The target is a bacterial AMP-binding enzyme, possibly a single domain of it.

Target sequence: MKIRGFRIELGEIEACLLAAPGVREAAVVARHGQLVGYVVADDEALLAPLRERLQAQLPDYMVPARLMRLERMPLTPNRKLDRKALPEPQLQVRVREHV

Starting nanobody (VHH), numbered sequentially like the target: QVQLVESGGGLVQAGDSLRLSCAASGLTFSDYAMGWFRQAPGREREFVASIGSSGFTVYGTDSVKGRFAISRDNAKNTMYLQMNSLKPEDTAVYYCAAWEDGYYDYGADYWGQGTQVTVSS

All structures and effects on binding described here are inferred by computation, and none has been observed experimentally.

The paired CDR2 substitutions G52E and S54N are expected to weaken binding greatly relative to the starting design, which serves as the reference. Binder Gly52 lies just against target Asp43, Glu44 and Ala45, and binder Ser54 hydrogen-bonds to target Asp43. The mutant cannot be placed reliably on the target. A glutamate could crowd this acidic patch and be repelled by it, although the loss of the serine may also contribute.

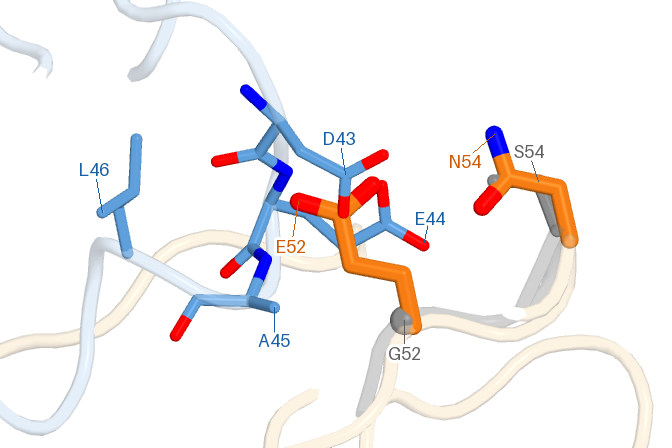
G52E and S54N are laid onto the earlier pose near target Asp43, Glu44, Ala45 and Leu46, with old side chains in gray, new ones in orange and target residues in blue. Throughout, dashed lines are the polar contacts of just the one model drawn; the discussion ignores those that don't recur across predictions.

The modeled complex suggests that Y103L, G107Y and A108S, all in CDR3, together tighten binding. Binder Tyr103 only grazes target Leu47, Leu67 and Met68, whereas Leu103 packs against target Met68 and Pro89, nonpolar partners suited to an aliphatic side chain. Neither Tyr107 nor Ser108 holds a steady contact. Binder Asp105 gains packing with target Arg66, while binder Asp101 loses its salt bridge to target Arg69. The individual contributions are unresolved, and the triple mutant becomes the reference.

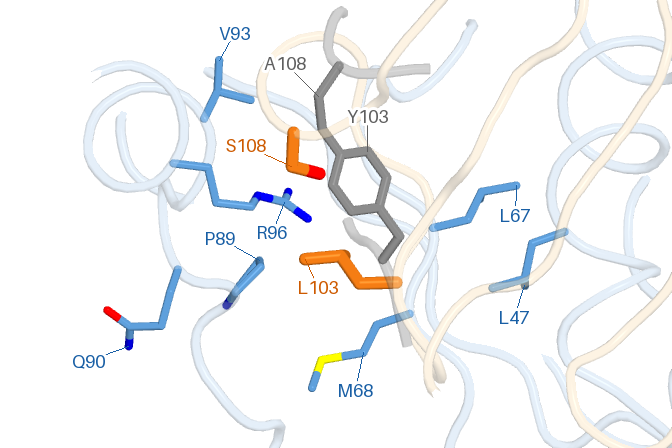
Y103L and A108S are shown with target residues including Leu47, Leu67, Met68, Pro89 and Arg96.

With G102N in CDR3, the resulting nanobody is predicted to bind about as tightly as the reference. Glycine and asparagine make the same backbone-to-backbone hydrogen bond with target Arg69, which may explain the tolerance. New contacts from binder Ser108 and Tyr110 to target Arg94 bring no evident benefit, and Gly102 is retained.

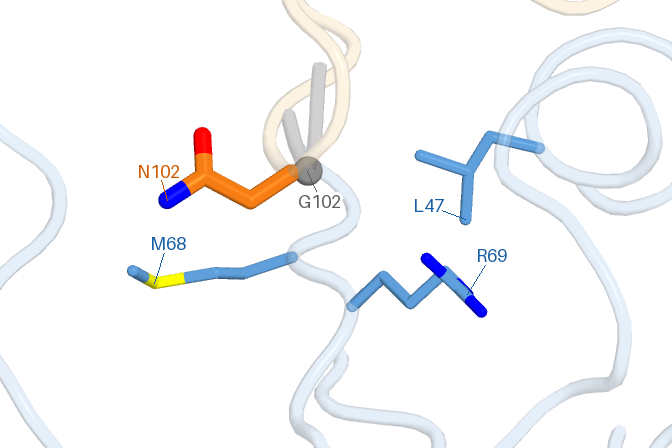
G102N is shown with target Leu47, Met68 and Arg69.

The CDR3 substitution D105P is expected to weaken binding severely. Binder Asp105 packs against Arg66, on a target strand, and forms a salt bridge with it; the mutant has no dependable binding pose. Proline removes the complementary charge and restricts the loop backbone, and either effect could be responsible. The reference stands.

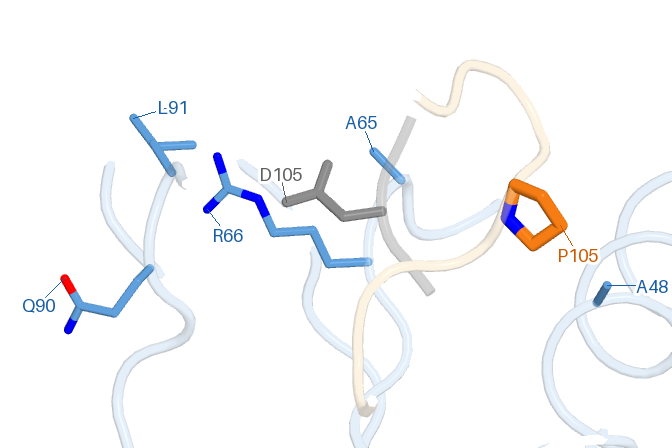
D105P is laid onto the earlier pose near target Ala65, Arg66, Gln90 and Leu91.

Modeling suggests that F56D in CDR2, combined with Y106M in CDR3, loosens binding greatly. In the reference, binder Phe56 rests on target Asp42 and Asp43, and the backbone of binder Tyr106 hydrogen-bonds to that of target Ala65. No credible complex emerges, and both substitutions are discarded. Replacing a ring with a carboxylate beside the target's aspartates plausibly trades packing for repulsion, but an effect of the methionine cannot be excluded.

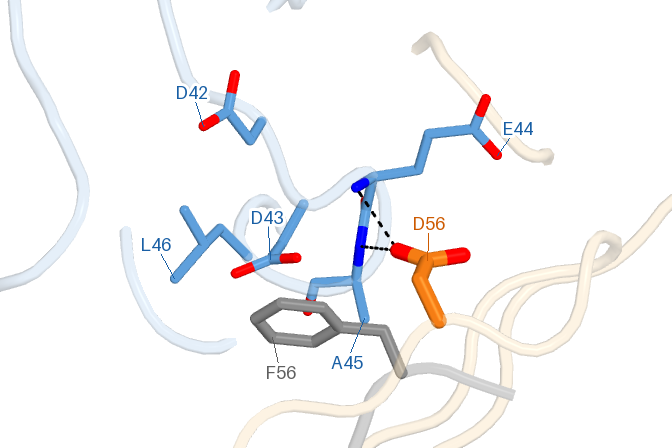
F56D is shown with target Asp42, Asp43, Glu44, Ala45 and Leu46.

The mutant carrying F56Y in CDR2 and E100I in CDR3 is predicted to be a tighter binder than the reference. Binder Tyr56 keeps the ring packing on target Asp42 and Asp43 and also reaches Leu46. Binder Glu100 has no stable contact, while Ile100 brushes target Glu44 and Gln92, so removing a negative charge near Glu44 may help as well. Framework Phe47 gains packing on target Ala48, and hydrogen bonding to target Glu44 passes from binder Ser53 to the Gly102 backbone. Both substitutions are carried forward, without separate credit.

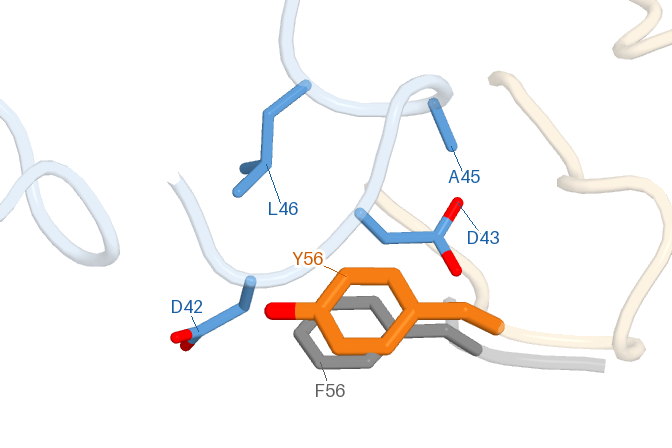
F56Y is shown with target Asp42, Asp43, Ala45 and Leu46.

Together, S53G in CDR2 and Y110W in CDR3 are expected to weaken binding substantially. Binder Ser53 makes only marginal contact with target Glu44, whereas Gly53 forms a backbone hydrogen bond to it. Trp110 packs on target Arg94 as the tyrosine does. Elsewhere, binder Asp105 gains a salt bridge to target Arg66, framework Phe37 moves from target Ala48 to Glu52, and the backbone hydrogen bonds from binder Phe47 to target Glu52 and from binder Gly102 to target Glu44 disappear. This mixed exchange does not clearly explain the loss, and the reference is kept.

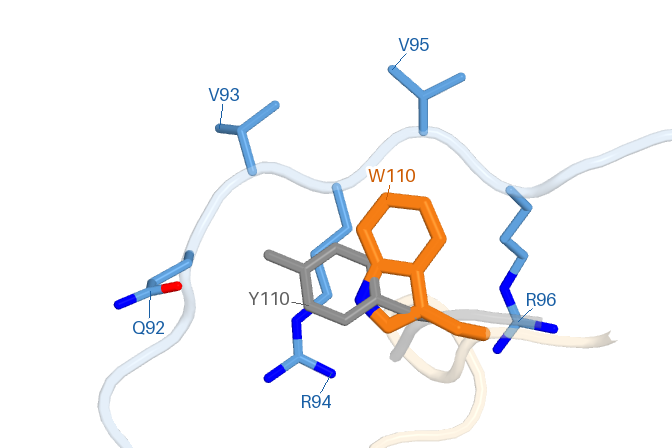
Y110W is shown with target residues Gln92 to Arg96.

The modeled complex suggests that Y56V in CDR2 loosens binding sharply. Binder Tyr56 spans target Asp42, Asp43 and Leu46, but valine reaches only Asp43. Hydrogen bonding to target Glu44 also reverts from binder Gly102 to Ser53. A short, branched side chain appears unable to cover the surface that an aromatic ring occupies, and Tyr56 stays.

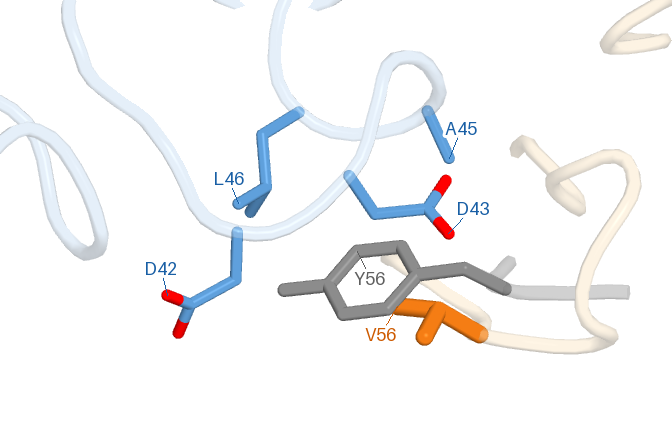
Y56V is shown with target Asp42, Asp43, Ala45 and Leu46.

With S108Y in CDR3, the nanobody is predicted to bind far more loosely than the reference. Binder Ser108 skims target Val93, Arg94 and Val95, while tyrosine packs on target Leu91 and Arg94. The pose shifts, however: binder Ser53 regains its hydrogen bonds to target Glu44, but binder Phe47 loses target Ala48 and binder Tyr56 loses target Leu46. The added bulk seems to buy peripheral contact at the expense of packing on the target helix. Ser108 is retained.

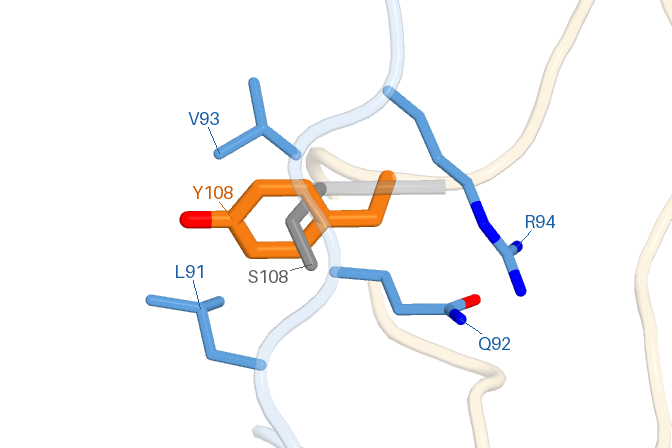
S108Y is shown with target Leu91, Gln92, Val93 and Arg94.

The CDR3 substitution D109T is expected to strengthen binding. Binder Asp109 has only a glancing contact with target Arg94, and threonine has no persistent partner. Binder Asp105 gains a salt bridge to target Arg66, while binder Tyr106 loses its contacts with target Arg51 and Ala65, and binder Tyr107 comes away from Ala65. The benefit may arise indirectly through a resettling of the loop, as no direct contact accounts for it. This mutant becomes the reference.

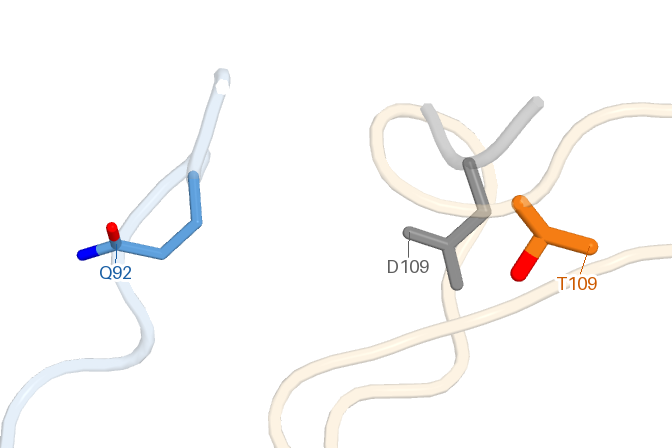
D109T is shown with target Gln92.

Modeling suggests that A33H in CDR1, together with D105Y in CDR3, loosens binding greatly. Binder Ala33 packs against target Glu44, where a histidine might not fit, and tyrosine cannot reproduce the salt bridge from binder Asp105 to target Arg66. The mutant finds no reliable pose and is set aside. The result agrees with D105P in pointing to a need for the aspartate, although the two substitutions are confounded here.

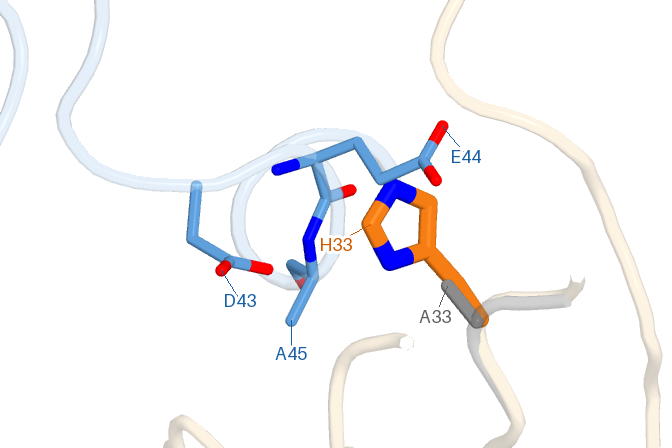
A33H is laid onto the earlier pose near target Asp43, Glu44 and Ala45.

The CDR1 mutant T28G is predicted to bind about as well as the reference. Neither threonine nor glycine engages the target consistently, so this binder position probably lies outside the working interface. Thr28 is kept.

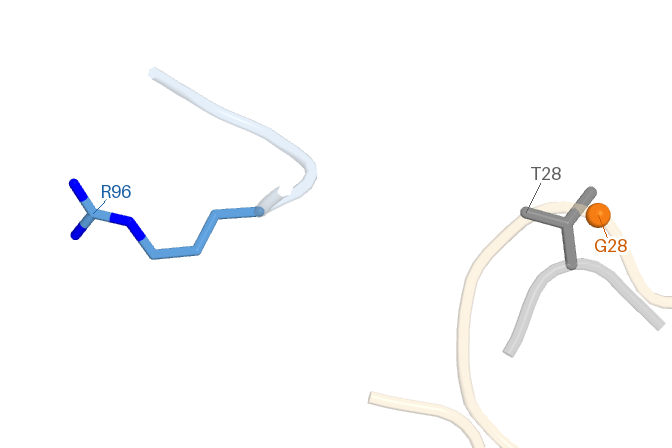
T28G is shown with target Arg96.

Combining I51T and V58K in CDR2 with Y107F in CDR3 is expected to weaken binding severely. In the reference, binder Val58 packs on target Ala45 and Leu46, while binder Ile51 and Tyr107 lightly contact target Ala45 and Arg66, respectively. The mutant cannot be positioned with confidence. A charged lysine is a poor chemical match for the nonpolar patch under Val58, but any of the three substitutions could contribute, and none is adopted.

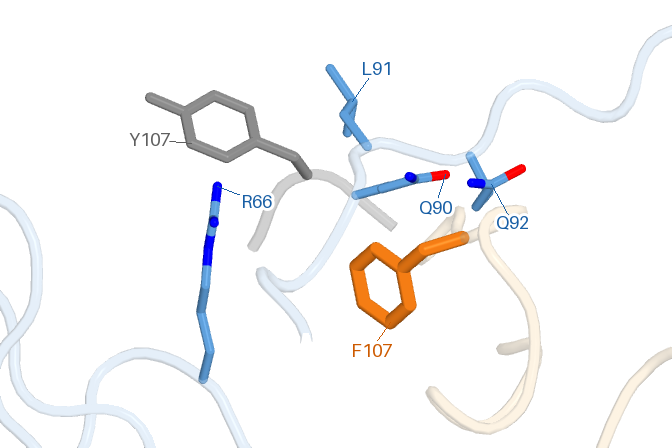
Y107F is laid onto the earlier pose near target Arg66, Gln90, Leu91 and Gln92.

The modeled complex suggests that Y104F in CDR3 loosens binding. Both rings pack on Leu47, Ala48 and Arg51 of the target helix, and both residues make a backbone-to-backbone hydrogen bond with target Leu67. The visible loss lies elsewhere, in the hydrogen bond from binder Tyr56 to target Asp42. The hydroxyl of Tyr104 thus appears useful for reasons that its local contacts do not reveal, and the tyrosine is retained.

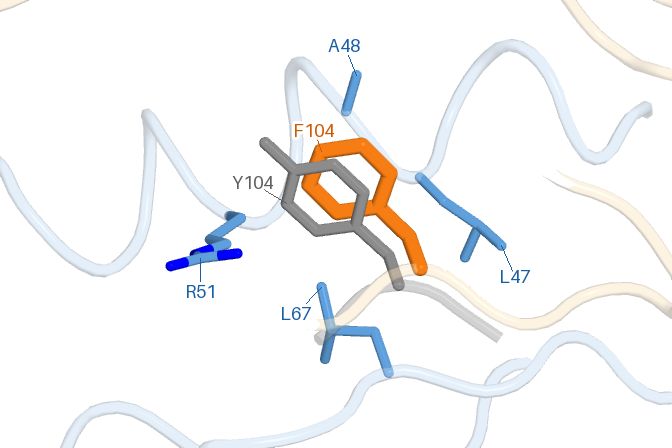
Y104F is shown with target Leu47, Ala48, Arg51 and Leu67.

With Y107S in CDR3, the nanobody is predicted to be a looser binder than the reference. Binder Tyr107 lies at the edge of target Arg66, whereas serine hydrogen-bonds to target Arg94. The new bond apparently does not compensate for the tyrosine, which may support the loop near Arg66. The reference is unchanged.

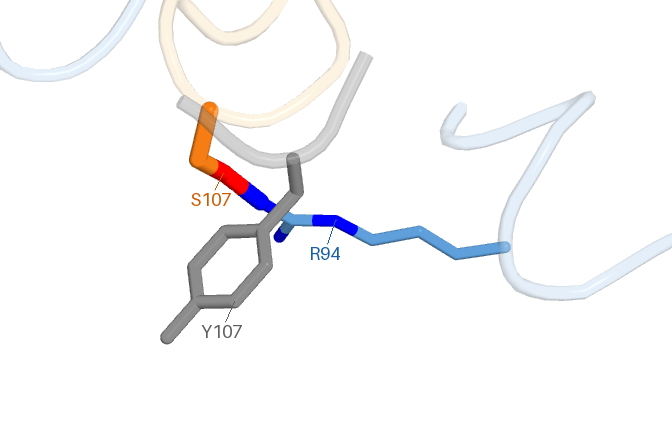
Y107S is shown with target Arg94, with the earlier binder laid onto the new pose.

The CDR3 pair Y104F and Y107F is expected to weaken binding greatly. Binder Phe104 again preserves the packing on target Leu47, Ala48 and Arg51 and the backbone bond to Leu67, while binder Phe107 loses the light contact with target Arg66. The penalty exceeds that of Y104F alone, suggesting that the hydroxyl at position 107 also matters, at least in this background. Both tyrosines stay.

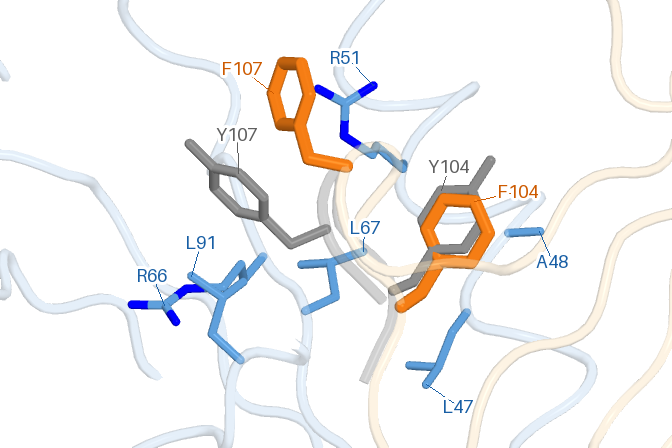
Y104F and Y107F are shown with target Leu47, Ala48, Arg51, Arg66, Leu67 and Leu91.

Modeling suggests that Y107G, which restores the starting residue in CDR3, loosens binding. Glycine gives up the slight contact with target Arg66, gains no other, and may make the loop more flexible. With the serine and phenylalanine mutants, this implies that binder Tyr107 contributes more than its sparse contacts indicate, and it is retained.

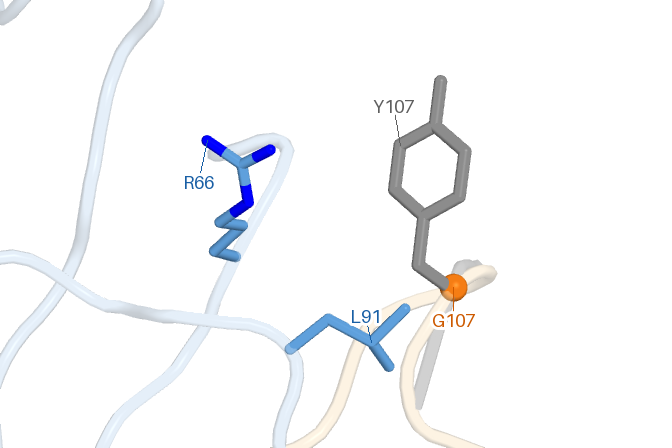
Y107G is shown with target Arg66 and Leu91.

The CDR3 mutant Y106D is predicted to be a tighter binder than the reference. Binder Tyr106 has no steady target contact at this stage, whereas aspartate forms a salt bridge with Arg51 on the target helix. Charge complementarity is the likely source of the gain, since binder Asp105 and Asp106 now each face a target arginine. The mutant becomes the reference.

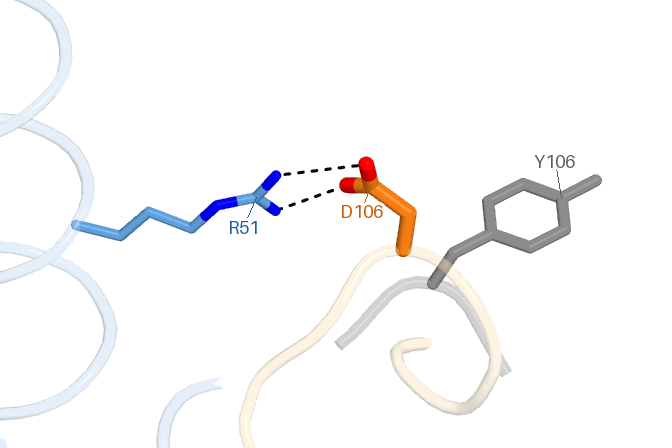
Y106D is shown with target Arg51.

Together, I51Y and Y56N in CDR2 and D106L in CDR3 are expected to weaken binding substantially. Binder position 51 only grazes target Ala45 with either side chain. Binder Asn56 packs on and hydrogen-bonds to target Asp43, but forfeits the tyrosine's hydrogen bond to Asp42 and its packing on Asp42 and Leu46. Binder Leu106 packs on target Arg51 without the salt bridge. Binder Trp99, Gly102 and Tyr107 also lose contacts, despite gains at Ser53 and Leu103. Losing both the ring and the charge plausibly explains the decline, though their shares are unknown. The reference is kept.

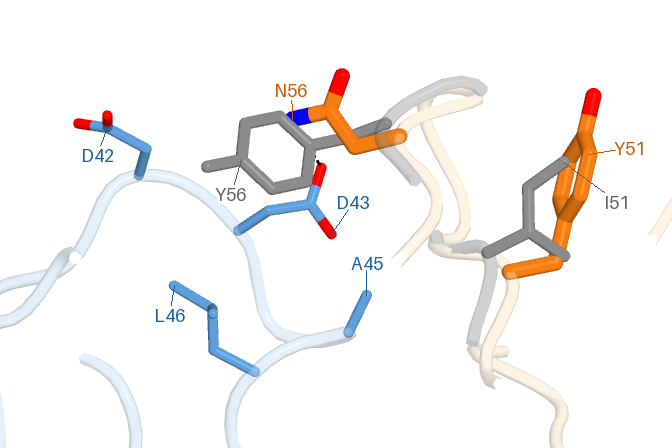
Y56N and I51Y are shown with target Asp42, Asp43, Ala45 and Leu46.

The best design overall carries F56Y, E100I, Y103L, Y106D, G107Y, A108S and D109T. It is predicted to bind far better than the starting nanobody, and its interface is modeled with confidence.

Final sequence: QVQLVESGGGLVQAGDSLRLSCAASGLTFSDYAMGWFRQAPGREREFVASIGSSGYTVYGTDSVKGRFAISRDNAKNTMYLQMNSLKPEDTAVYYCAAWIDGLYDDYSTYWGQGTQVTVSS

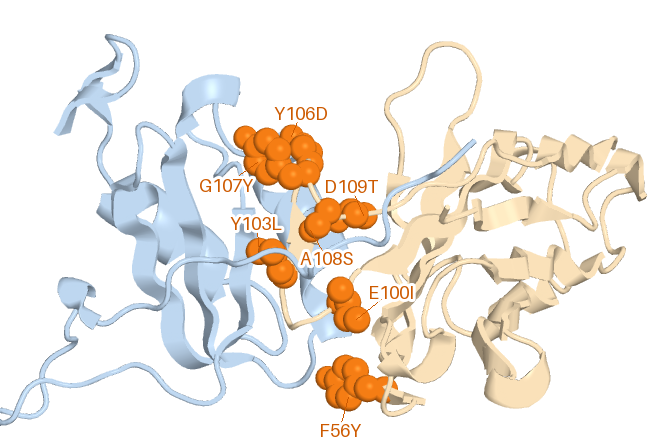
The whole final complex is shown with the target in pale blue, the binder in pale orange and side chains that differ from the start as orange spheres.

The predictions favor a binder that covers the target helix from Glu44 to Glu52 with aromatic and nonpolar side chains, here those of Ala33, Phe37, Phe47, Val58, Trp99 and Tyr104, with Ser50 hydrogen-bonding to the target backbone at Ala45. Several of these positions are never varied, so their role rests on contacts alone. At the acidic loop preceding the helix, the favored binder residues are Ser54, bonded to target Asp43, and an aromatic at position 56, where tyrosine covers target Asp42, Asp43 and Leu46 and hydrogen-bonds to Asp42.

In CDR3, the models favor backbone pairing of Gly102 and Tyr104 with target Arg69 and Leu67, packing of Leu103 on target Pro89, and aspartates at 105 and 106 opposite target Arg66 and Arg51. Binder Asp101 adds a hydrogen bond to target Gln92. Tyrosine is preferred at 104 and at 107, where in the final complex it packs on target Arg66 and hydrogen-bonds to Gln34, and threonine is preferred to aspartate at 109.

The predictions disfavor shortening binder residue 56, replacing Asp105, removing the hydroxyls at 104 and 107, and adding bulk at 108. Acidic residues facing target Asp42 to Glu44, a lysine at 58 and a larger residue at 33 are also suspect, though each appears only in combination. Extra contacts with the target segment around Arg94 bring no predicted gain in these mutants, and are best not pursued at the cost of packing on the helix.